Editing an antibody against a bacterial Rieske domain

A loop histidine, just after a proline and a leucine, is the landmark of this site on a bacterial Rieske domain-containing protein. The binder is an antibody Fv, numbered sequentially along each chain.

Target sequence: MSAFVKAARVAELAPGTMKQVAIGPRRVLLANVGGQFFAVDDTCTHEDASLSRGVLRGEWVKCPLHGSRFNVRTGEVVEDPASETLATYPVRIEGDEVWIGTPS

Starting design: VH: EVQLVQSGAEVKKPGESLKISCKGSGYDFTYDYIGWVRQMPGKGLEWMGIIFPYAGYTRYSPSFQGQVTISADKSITTAYLQWSSLKASDTAMYYCARTDFWSRARSFDLWGQGTLVTVSS VL: DIVMTQTPLSSPVTLGQPASISCRSSQSLVSRRGNTYLSWLQQRPGQPPRLLIYEASNRASGVPDRFSGSGAGTDFTLKISRVEAEDVGVYYCMQSLKYPITFGGGTKVEIK

This is the structural model for those sequences.
Amino acid sequence: MSAFVKAARVAELAPGTMKQVAIGPRRVLLANVGGQFFAVDDTCTHEDASLSRGVLRGEWVKCPLHGSRFNVRTGEVVEDPASETLATYPVRIEGDEVWIGTPS
Amino acid sequence: EVQLVQSGAEVKKPGESLKISCKGSGYDFTYDYIGWVRQMPGKGLEWMGIIFPYAGYTRYSPSFQGQVTISADKSITTAYLQWSSLKASDTAMYYCARTDFWSRARSFDLWGQGTLVTVSS
Amino acid sequence: DIVMTQTPLSSPVTLGQPASISCRSSQSLVSRRGNTYLSWLQQRPGQPPRLLIYEASNRASGVPDRFSGSGAGTDFTLKISRVEAEDVGVYYCMQSLKYPITFGGGTKVEIK
Repeated sequence: MSAFVKAARVAELAPGTMKQVAIGPRRVLLANVGGQFFAVDDTCTHEDASLSRGVLRGEWVKCPLHGSRFNVRTGEVVEDPASETLATYPVRIEGDEVWIGTPS
Repeated sequence: EVQLVQSGAEVKKPGESLKISCKGSGYDFTYDYIGWVRQMPGKGLEWMGIIFPYAGYTRYSPSFQGQVTISADKSITTAYLQWSSLKASDTAMYYCARTDFWSRARSFDLWGQGTLVTVSS
Repeated sequence: DIVMTQTPLSSPVTLGQPASISCRSSQSLVSRRGNTYLSWLQQRPGQPPRLLIYEASNRASGVPDRFSGSGAGTDFTLKISRVEAEDVGVYYCMQSLKYPITFGGGTKVEIK
């Protein structure tokens, strides 16, 4: 069961950039990859760190602590030391607004 | 030339503040971590913490959390280690060291020359 | 915290003879993908530390091939095949898998 919540305006997030957004108690990383928006958990699965404070390159985000790298589209680990996949969130664009669904 | 150059030796009294510097040159300072390492006289190495200058993101060793402040100024490619109130037990050599953000090893491939801090009455 | 234990504390060596330094970690330093987060540092008298070996076995730039690193999991070894006068100093292992980054207690290599 997913409920969509307005997370940002499209203009807030230029292509190739990311930001942390709050969806209730969740901290979510919202990324704009070449005009497409993706949303994943903002907390690195290795040691609690904010992924939005790292570096986004293409569809990959690199954690600022140990450099674990994740695919923002799929949440999959592409570079250790993290071993657990990030949760992903569906994203919907409505006009100039970005909406994020919470997973059930 | 790729290097880290630290500020000069300090002689201080207990209770005084201090800010020492580590200036990086010859590389892209923004994306390389700067770590701070303490070496007490005649002792081994202790990791104090690290900063990722791109985001100003810091992590401290629990032993040093709340005891020092690590910061960076990207515009002058300089990292800092700062005390608000020095203690005699802060007498040590302090090193800054760089590691590449893109390397997974976090191996500290470049070291500053060290800053000797002496705190005595 | 990951505890790093080095032995021996001191290693007096005749010039041209080998030296071997052991490092043991309280937890595995190997990731699920098989990458090892162990480095070796050299500190010559009066000098800052210098990176010798990263990822357990890779020599850093400019490090002579008489230095070699080996090991996996929790047990690691630094070897100097033929000790030279310039190799005098203290050697530290360092883990970077988890913060805080931690060091071994050091091994002093000296010429007897």

All structures and outcomes here are computed estimates that only experiments could confirm.

In the starting model, the light chain lies against target H66, D80 and P81, while the heavy chain covers V55, K62 and P64. Each mutant is made from the best design so far and compared with it.

1. What follows from heavy-chain Y54D + F101M, when both original rings lie against target V55 and F101 also meets target K62? The mutant underperforms badly in silico and yields no reliable pose. Losing aromatic cover over V55 may be the cause, though the edits cannot be judged separately.

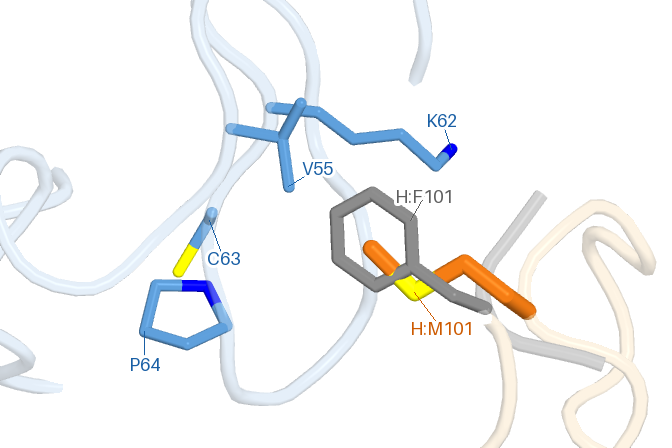
Heavy-chain F101M laid onto the earlier pose, with the old side chain gray, the new one orange, and target V55, K62 and P64 blue. Only one of the repeated predictions is pictured each time, with dashes for its possible hydrogen bonds; the text counts only contacts that most of the models share.

2. Heavy-chain F52 rests on target G54, V55 and P64, while heavy-chain R106 hydrogen-bonds to the target H66 backbone near positively charged K62. How does F52Y + R106E fare? The calculation strongly disfavors it and cannot place the antibody with confidence. Any relief of charge repulsion seems outweighed, perhaps by the added hydroxyl or the loss of arginine's bond.

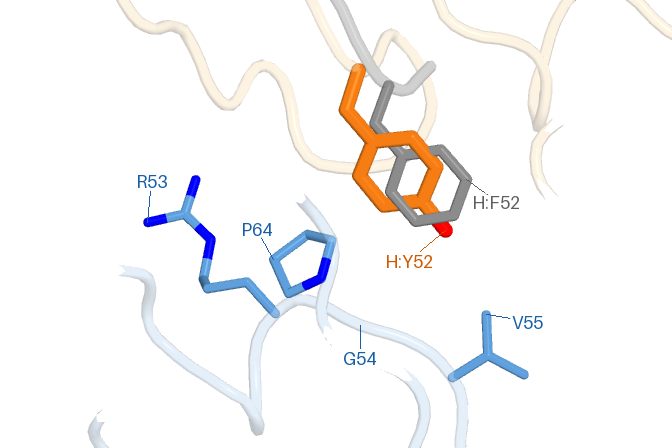
Heavy-chain F52Y with target R53, G54, V55 and P64.

3. Heavy-chain A55 touches target R53 and bonds to it through its backbone, and light-chain K98 grazes target H46, E47 and H66. What does heavy-chain A55Y + light-chain K98Y do? It underperforms by a wide margin in silico, with no dependable pose. One or both tyrosines may be too bulky.

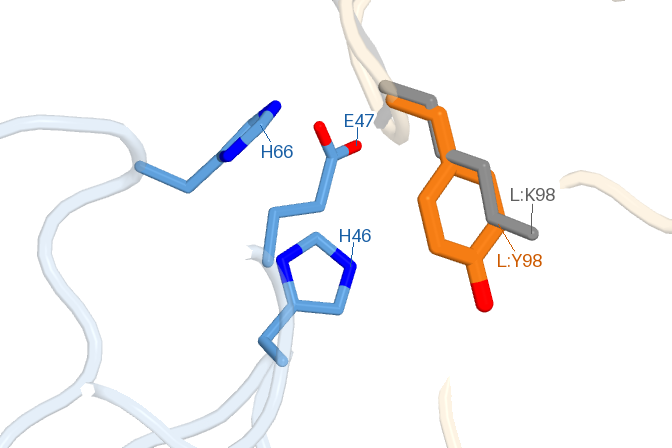
Light-chain K98Y with target H46, E47 and H66.

4. How does heavy-chain Y33E + W102E compare, given that Y33 bonds to the target P64 backbone and W102 spans target V55, R57 and K62? It is disfavored by the calculation. E33 forms a salt bridge with K62 and the E102 backbone bonds to target R69, but the pose shifts and heavy-chain A55 leaves target R53. Charge pairing apparently cannot replace the lost packing.

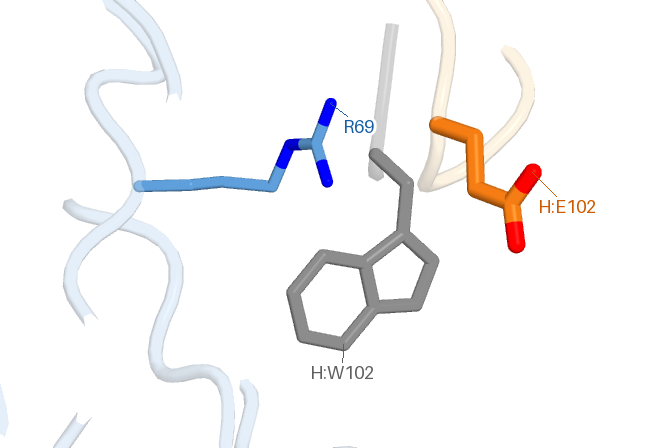
Heavy-chain W102E with target R69, the old binder laid onto the new pose.

5. Heavy-chain F52 and F101 both touch target V55, and reach target P64 and K62 respectively. What comes of F52M + F101L? This mutant is heavily disfavored by the calculation, and its pose is uncertain. Both replacements are hydrophobic, which suggests that ring shape matters at one position or both.

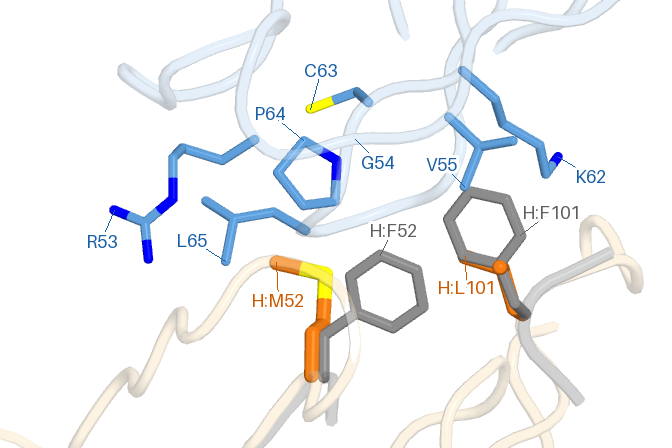
Heavy-chain F52M + F101L laid onto the earlier pose, with target G54, V55, K62 and P64.

6. Heavy-chain W102 covers target V55, R57 and K62, while light-chain R32 touches target S83 and pairs with E84. What about heavy-chain W102L + light-chain R32S? In silico it underperforms severely, leaving no trustworthy pose. Giving up a broad ring and a salt bridge together probably removes too much.

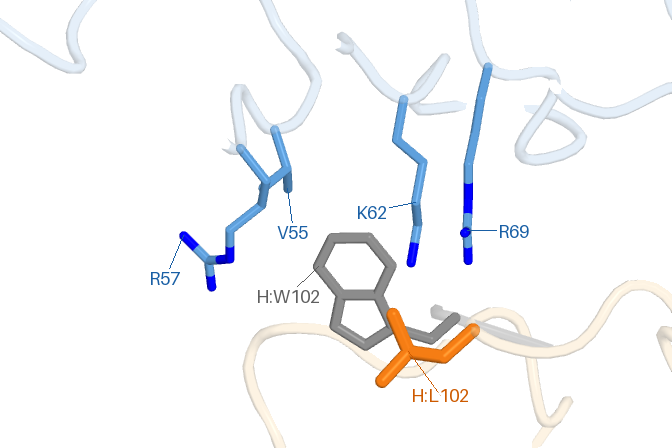
Heavy-chain W102L with target V55, R57, K62 and R69.

7. What does heavy-chain F101L do alone, replacing the ring against target V55 and K62? It underperforms in silico, again without a reliable pose. Leucine seems a poor substitute for this flat ring, and the larger drop in mutant 5 suggests that F52M adds its own cost.

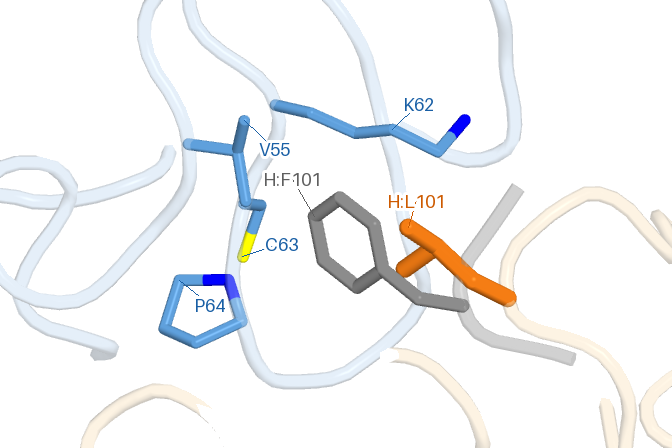
Heavy-chain F101L with target V55, K62, C63 and P64.

8. Heavy-chain A55 sits against target R53, and light-chain S31 hydrogen-bonds to target D80. How does heavy-chain A55S + light-chain S31T fare? It outperforms the starting design in silico, and both edits are carried forward. The old contacts at these positions persist, while S55 adds a bond to the R53 backbone and T31 reaches target P81. An extra hydroxyl and methyl plausibly refine the fit, although neither can be credited alone.

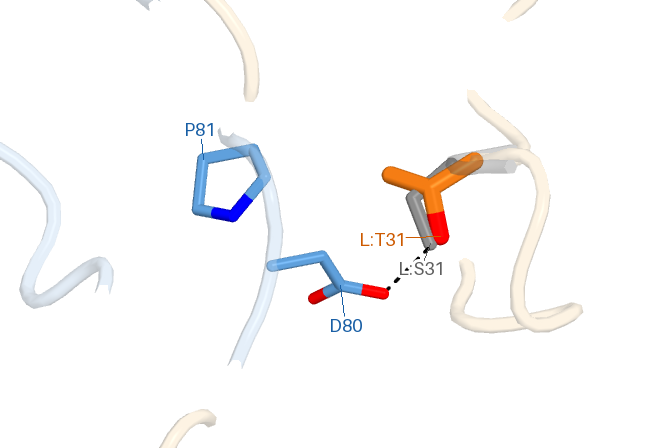
Light-chain S31T with target D80 and P81.

9. Heavy-chain F52 covers target G54, V55 and P64, and heavy-chain R59 touches target L65 and bonds to the D48 backbone. What results from F52G + R59Y? The calculation disfavors the pair. Y59 still meets L65, but G52 has no lasting contact and the pose shifts, probably because glycine leaves a gap where the ring was.

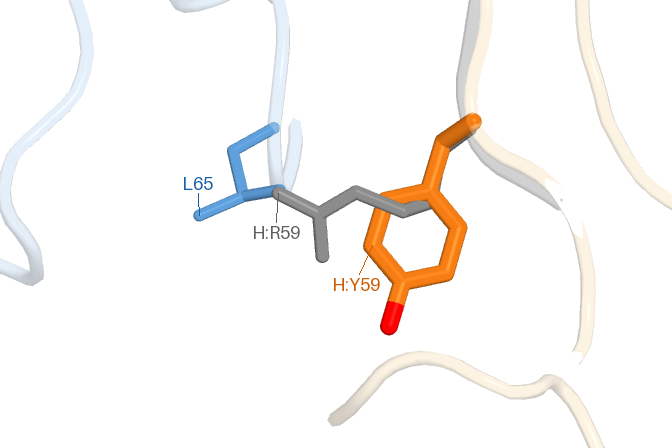
Heavy-chain R59Y with target L65, the old binder laid onto the new pose.

10. What happens with heavy-chain F101Q + light-chain R33A, where F101 meets target V55 and K62, and R33 touches target D80 and bonds to the V77 backbone? The mutant underperforms in silico. Q101 bonds to K62 through its backbone but loses the ring's packing, and A33 only brushes D80. Either loss could be responsible.

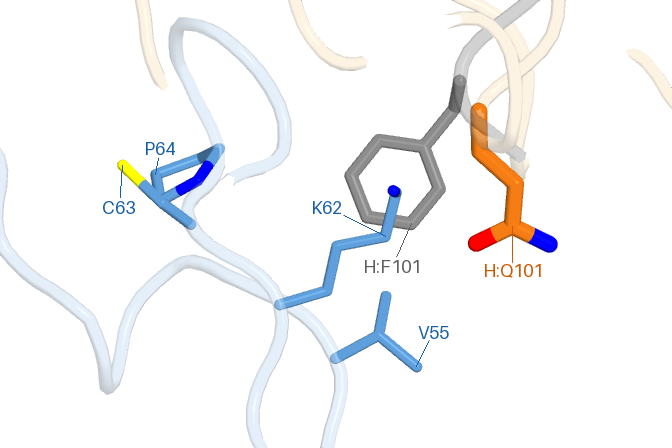
Heavy-chain F101Q with target V55, K62, C63 and P64.

11. Heavy-chain P53 makes no consistent target contact, whereas heavy-chain R104 forms a salt bridge with target E79. How does P53V + R104P compare? It is favored by the calculation and becomes the best design so far. V53 stays off the target, and P104 skims target K62, H66 and E79. Elsewhere, heavy-chain Y33 gains a bond to the target G67 backbone. Contacts at the edited positions do not explain the gain; altered loop shape is one possibility.

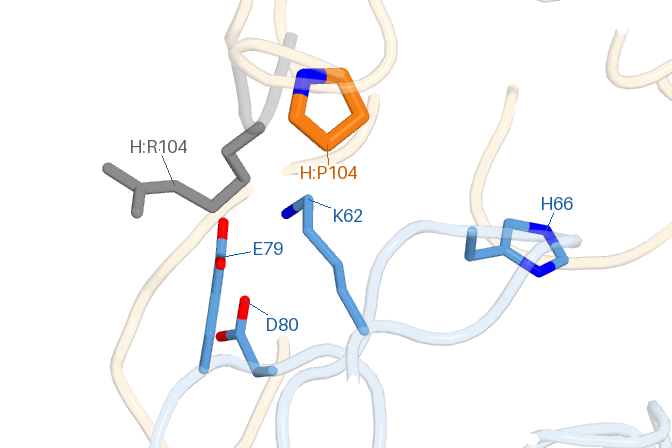
Heavy-chain R104P with target K62, H66, E79 and D80.

12. Heavy-chain Y57 lies across target A49, R53, P64 and L65 and bonds to the S50 backbone, while heavy-chain F101 meets target V55 and K62. What does Y57F + F101I do? It underperforms the best design so far in silico. F57 keeps the packing without the hydrogen bond, and I101 holds K62 but loses V55. The missing hydroxyl, the missing ring or both may account for this.

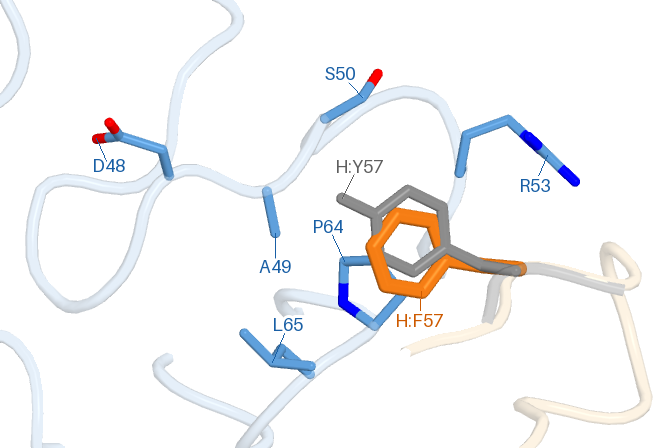
Heavy-chain Y57F with target A49, S50, R53, P64 and L65.

13. How does heavy-chain Y54E + light-chain Y37D fare, when Y54 rests on target V55, and Y37 bonds to target D80 and touches P81? The calculation disfavors it. E54 merely grazes target G54, and D37 loses steady contact. A carboxylate is probably poor cover for valine, and one near D80 may be repelled.

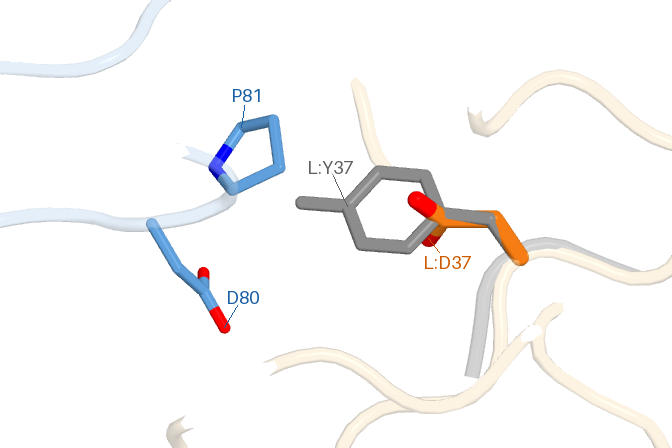
Light-chain Y37D with target D80 and P81.

14. Heavy-chain Y33 now bonds to the backbone of target C63 and G67 and touches P64 and L65. What does Y33L alone do? It outperforms the best design so far in silico and is kept. L33 retains only L65, but heavy-chain F101 reaches P64, heavy-chain Y57 settles against target S50, and heavy-chain R59 forms a salt bridge with target E47. Light-chain Y37 and Y99 lose hydrogen bonds. A smaller nonpolar side chain may let its neighbors sit closer to the target.

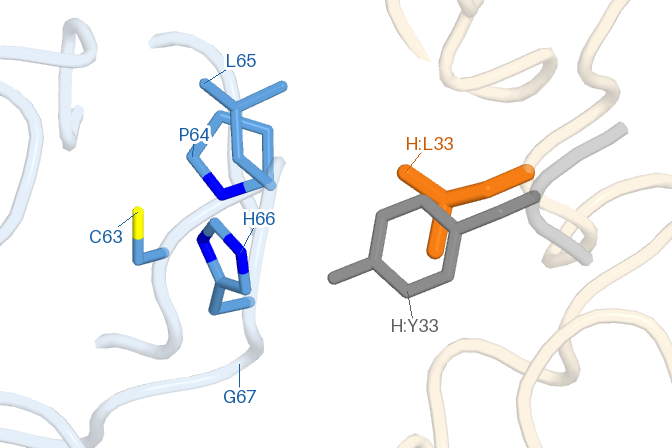
Heavy-chain Y33L with target C63, P64, L65 and G67.

15. What is the effect of heavy-chain W102L by itself, replacing the ring over target V55, R57 and K62? This edit is disfavored by the calculation. L102 makes only glancing contact with K62, so leucine appears too small to span these strand residues.

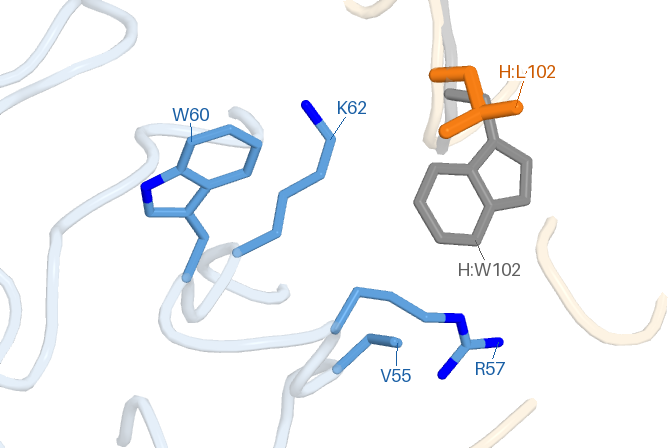
Heavy-chain W102L with target V55, R57, W60 and K62.

16. Light-chain T31 hydrogen-bonds to target D80 and nestles against it and P81. How does T31E compare? In silico, the mutant underperforms. E31 still touches both residues but loses the bond, as expected when a hydroxyl donor gives way to a carboxylate. Repulsion from D80 probably adds to the cost.

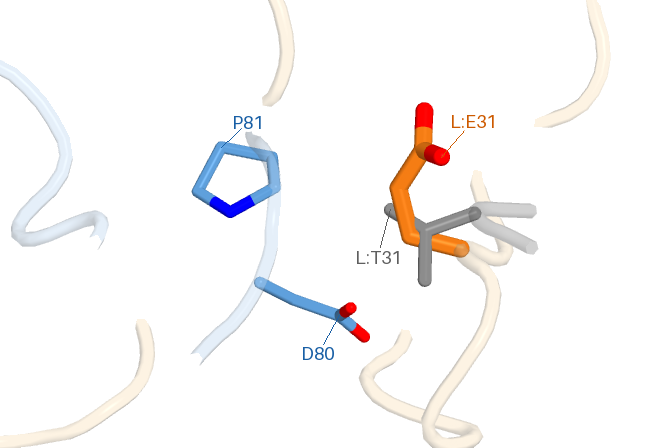
Light-chain T31E with target D80 and P81.

17. Heavy-chain Y57 now covers target A49, S50, R53, P64 and L65, and heavy-chain F101 covers target V55, K62 and P64. What comes of Y57H + F101V? The calculation disfavors it sharply. H57 keeps the bond to the S50 backbone but no longer lies against A49 or S50, and V101 reaches only K62. Light-chain Y37 and Y99 regain hydrogen bonds, apparently too little to offset the lost packing.

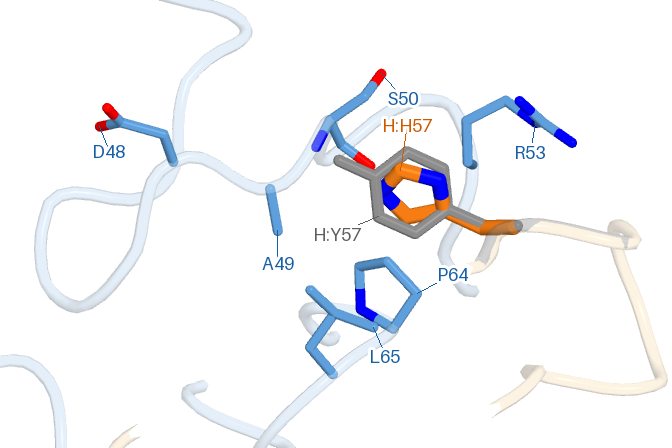
Heavy-chain Y57H with target A49, S50, R53, P64 and L65.

18. What about heavy-chain W102F + light-chain I101L, where W102 spans target V55, R57 and K62 and I101 has no stable target contact? The pair underperforms in silico. F102 keeps R57 and K62 but loses V55, and L101 remains off the target. The smaller ring is the likelier cause, though an indirect effect of the light-chain edit is possible.

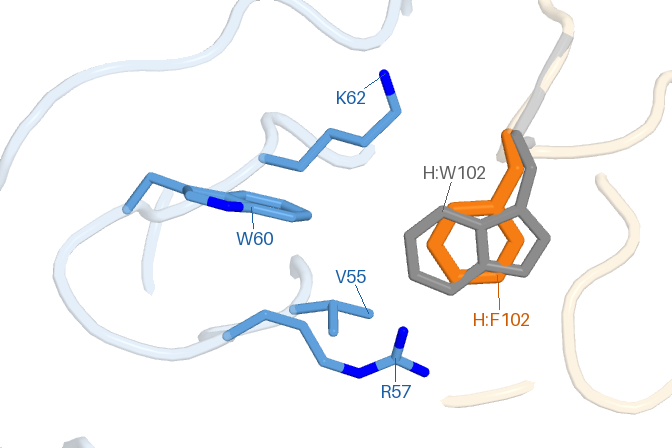
Heavy-chain W102F with target V55, R57, W60 and K62.

The best design overall is mutant 14, which far outperforms the start in silico. It carries heavy-chain Y33L + P53V + A55S + R104P and light-chain S31T.

Final design: VH: EVQLVQSGAEVKKPGESLKISCKGSGYDFTYDLIGWVRQMPGKGLEWMGIIFVYSGYTRYSPSFQGQVTISADKSITTAYLQWSSLKASDTAMYYCARTDFWSPARSFDLWGQGTLVTVSS VL: DIVMTQTPLSSPVTLGQPASISCRSSQSLVTRRGNTYLSWLQQRPGQPPRLLIYEASNRASGVPDRFSGSGAGTDFTLKISRVEAEDVGVYYCMQSLKYPITFGGGTKVEIK

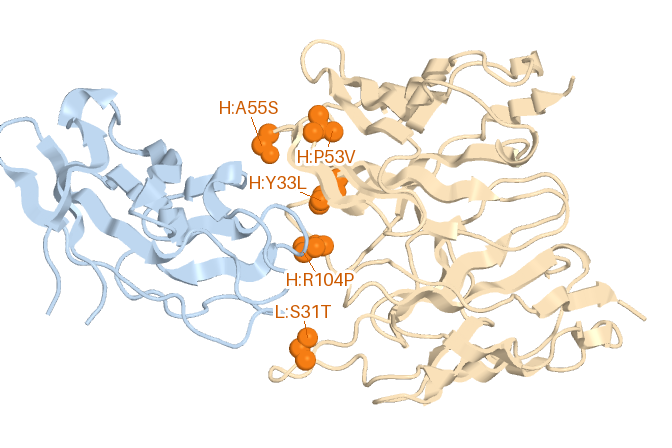
The whole final complex, with the target pale blue, the binder pale orange and the side chains that differ from the start as orange spheres.

The predictions favor aromatic cover over the target surface around V55, K62 and P64, supplied by heavy-chain F52, Y54, Y57, F101 and W102. Single edits support F101 and W102 directly, while the evidence for the others comes from paired edits. Beside these rings, the calculation prefers leucine to tyrosine at heavy-chain 33, against target L65.

Small hydroxyl side chains are favored, as a pair, at heavy-chain 55 by target R53 and light-chain 31 by target D80. Heavy-chain V53 and P104 are likewise favored together, despite little direct contact. In the final model, light-chain N35 also bonds to D80, the light-chain S96 and L97 backbone holds target H66, and heavy-chain R59 pairs with target E47.

For predicted binding, the things to avoid are shrinking the rings over V55, replacing them with polar or acidic side chains, and placing a negative charge beside D80.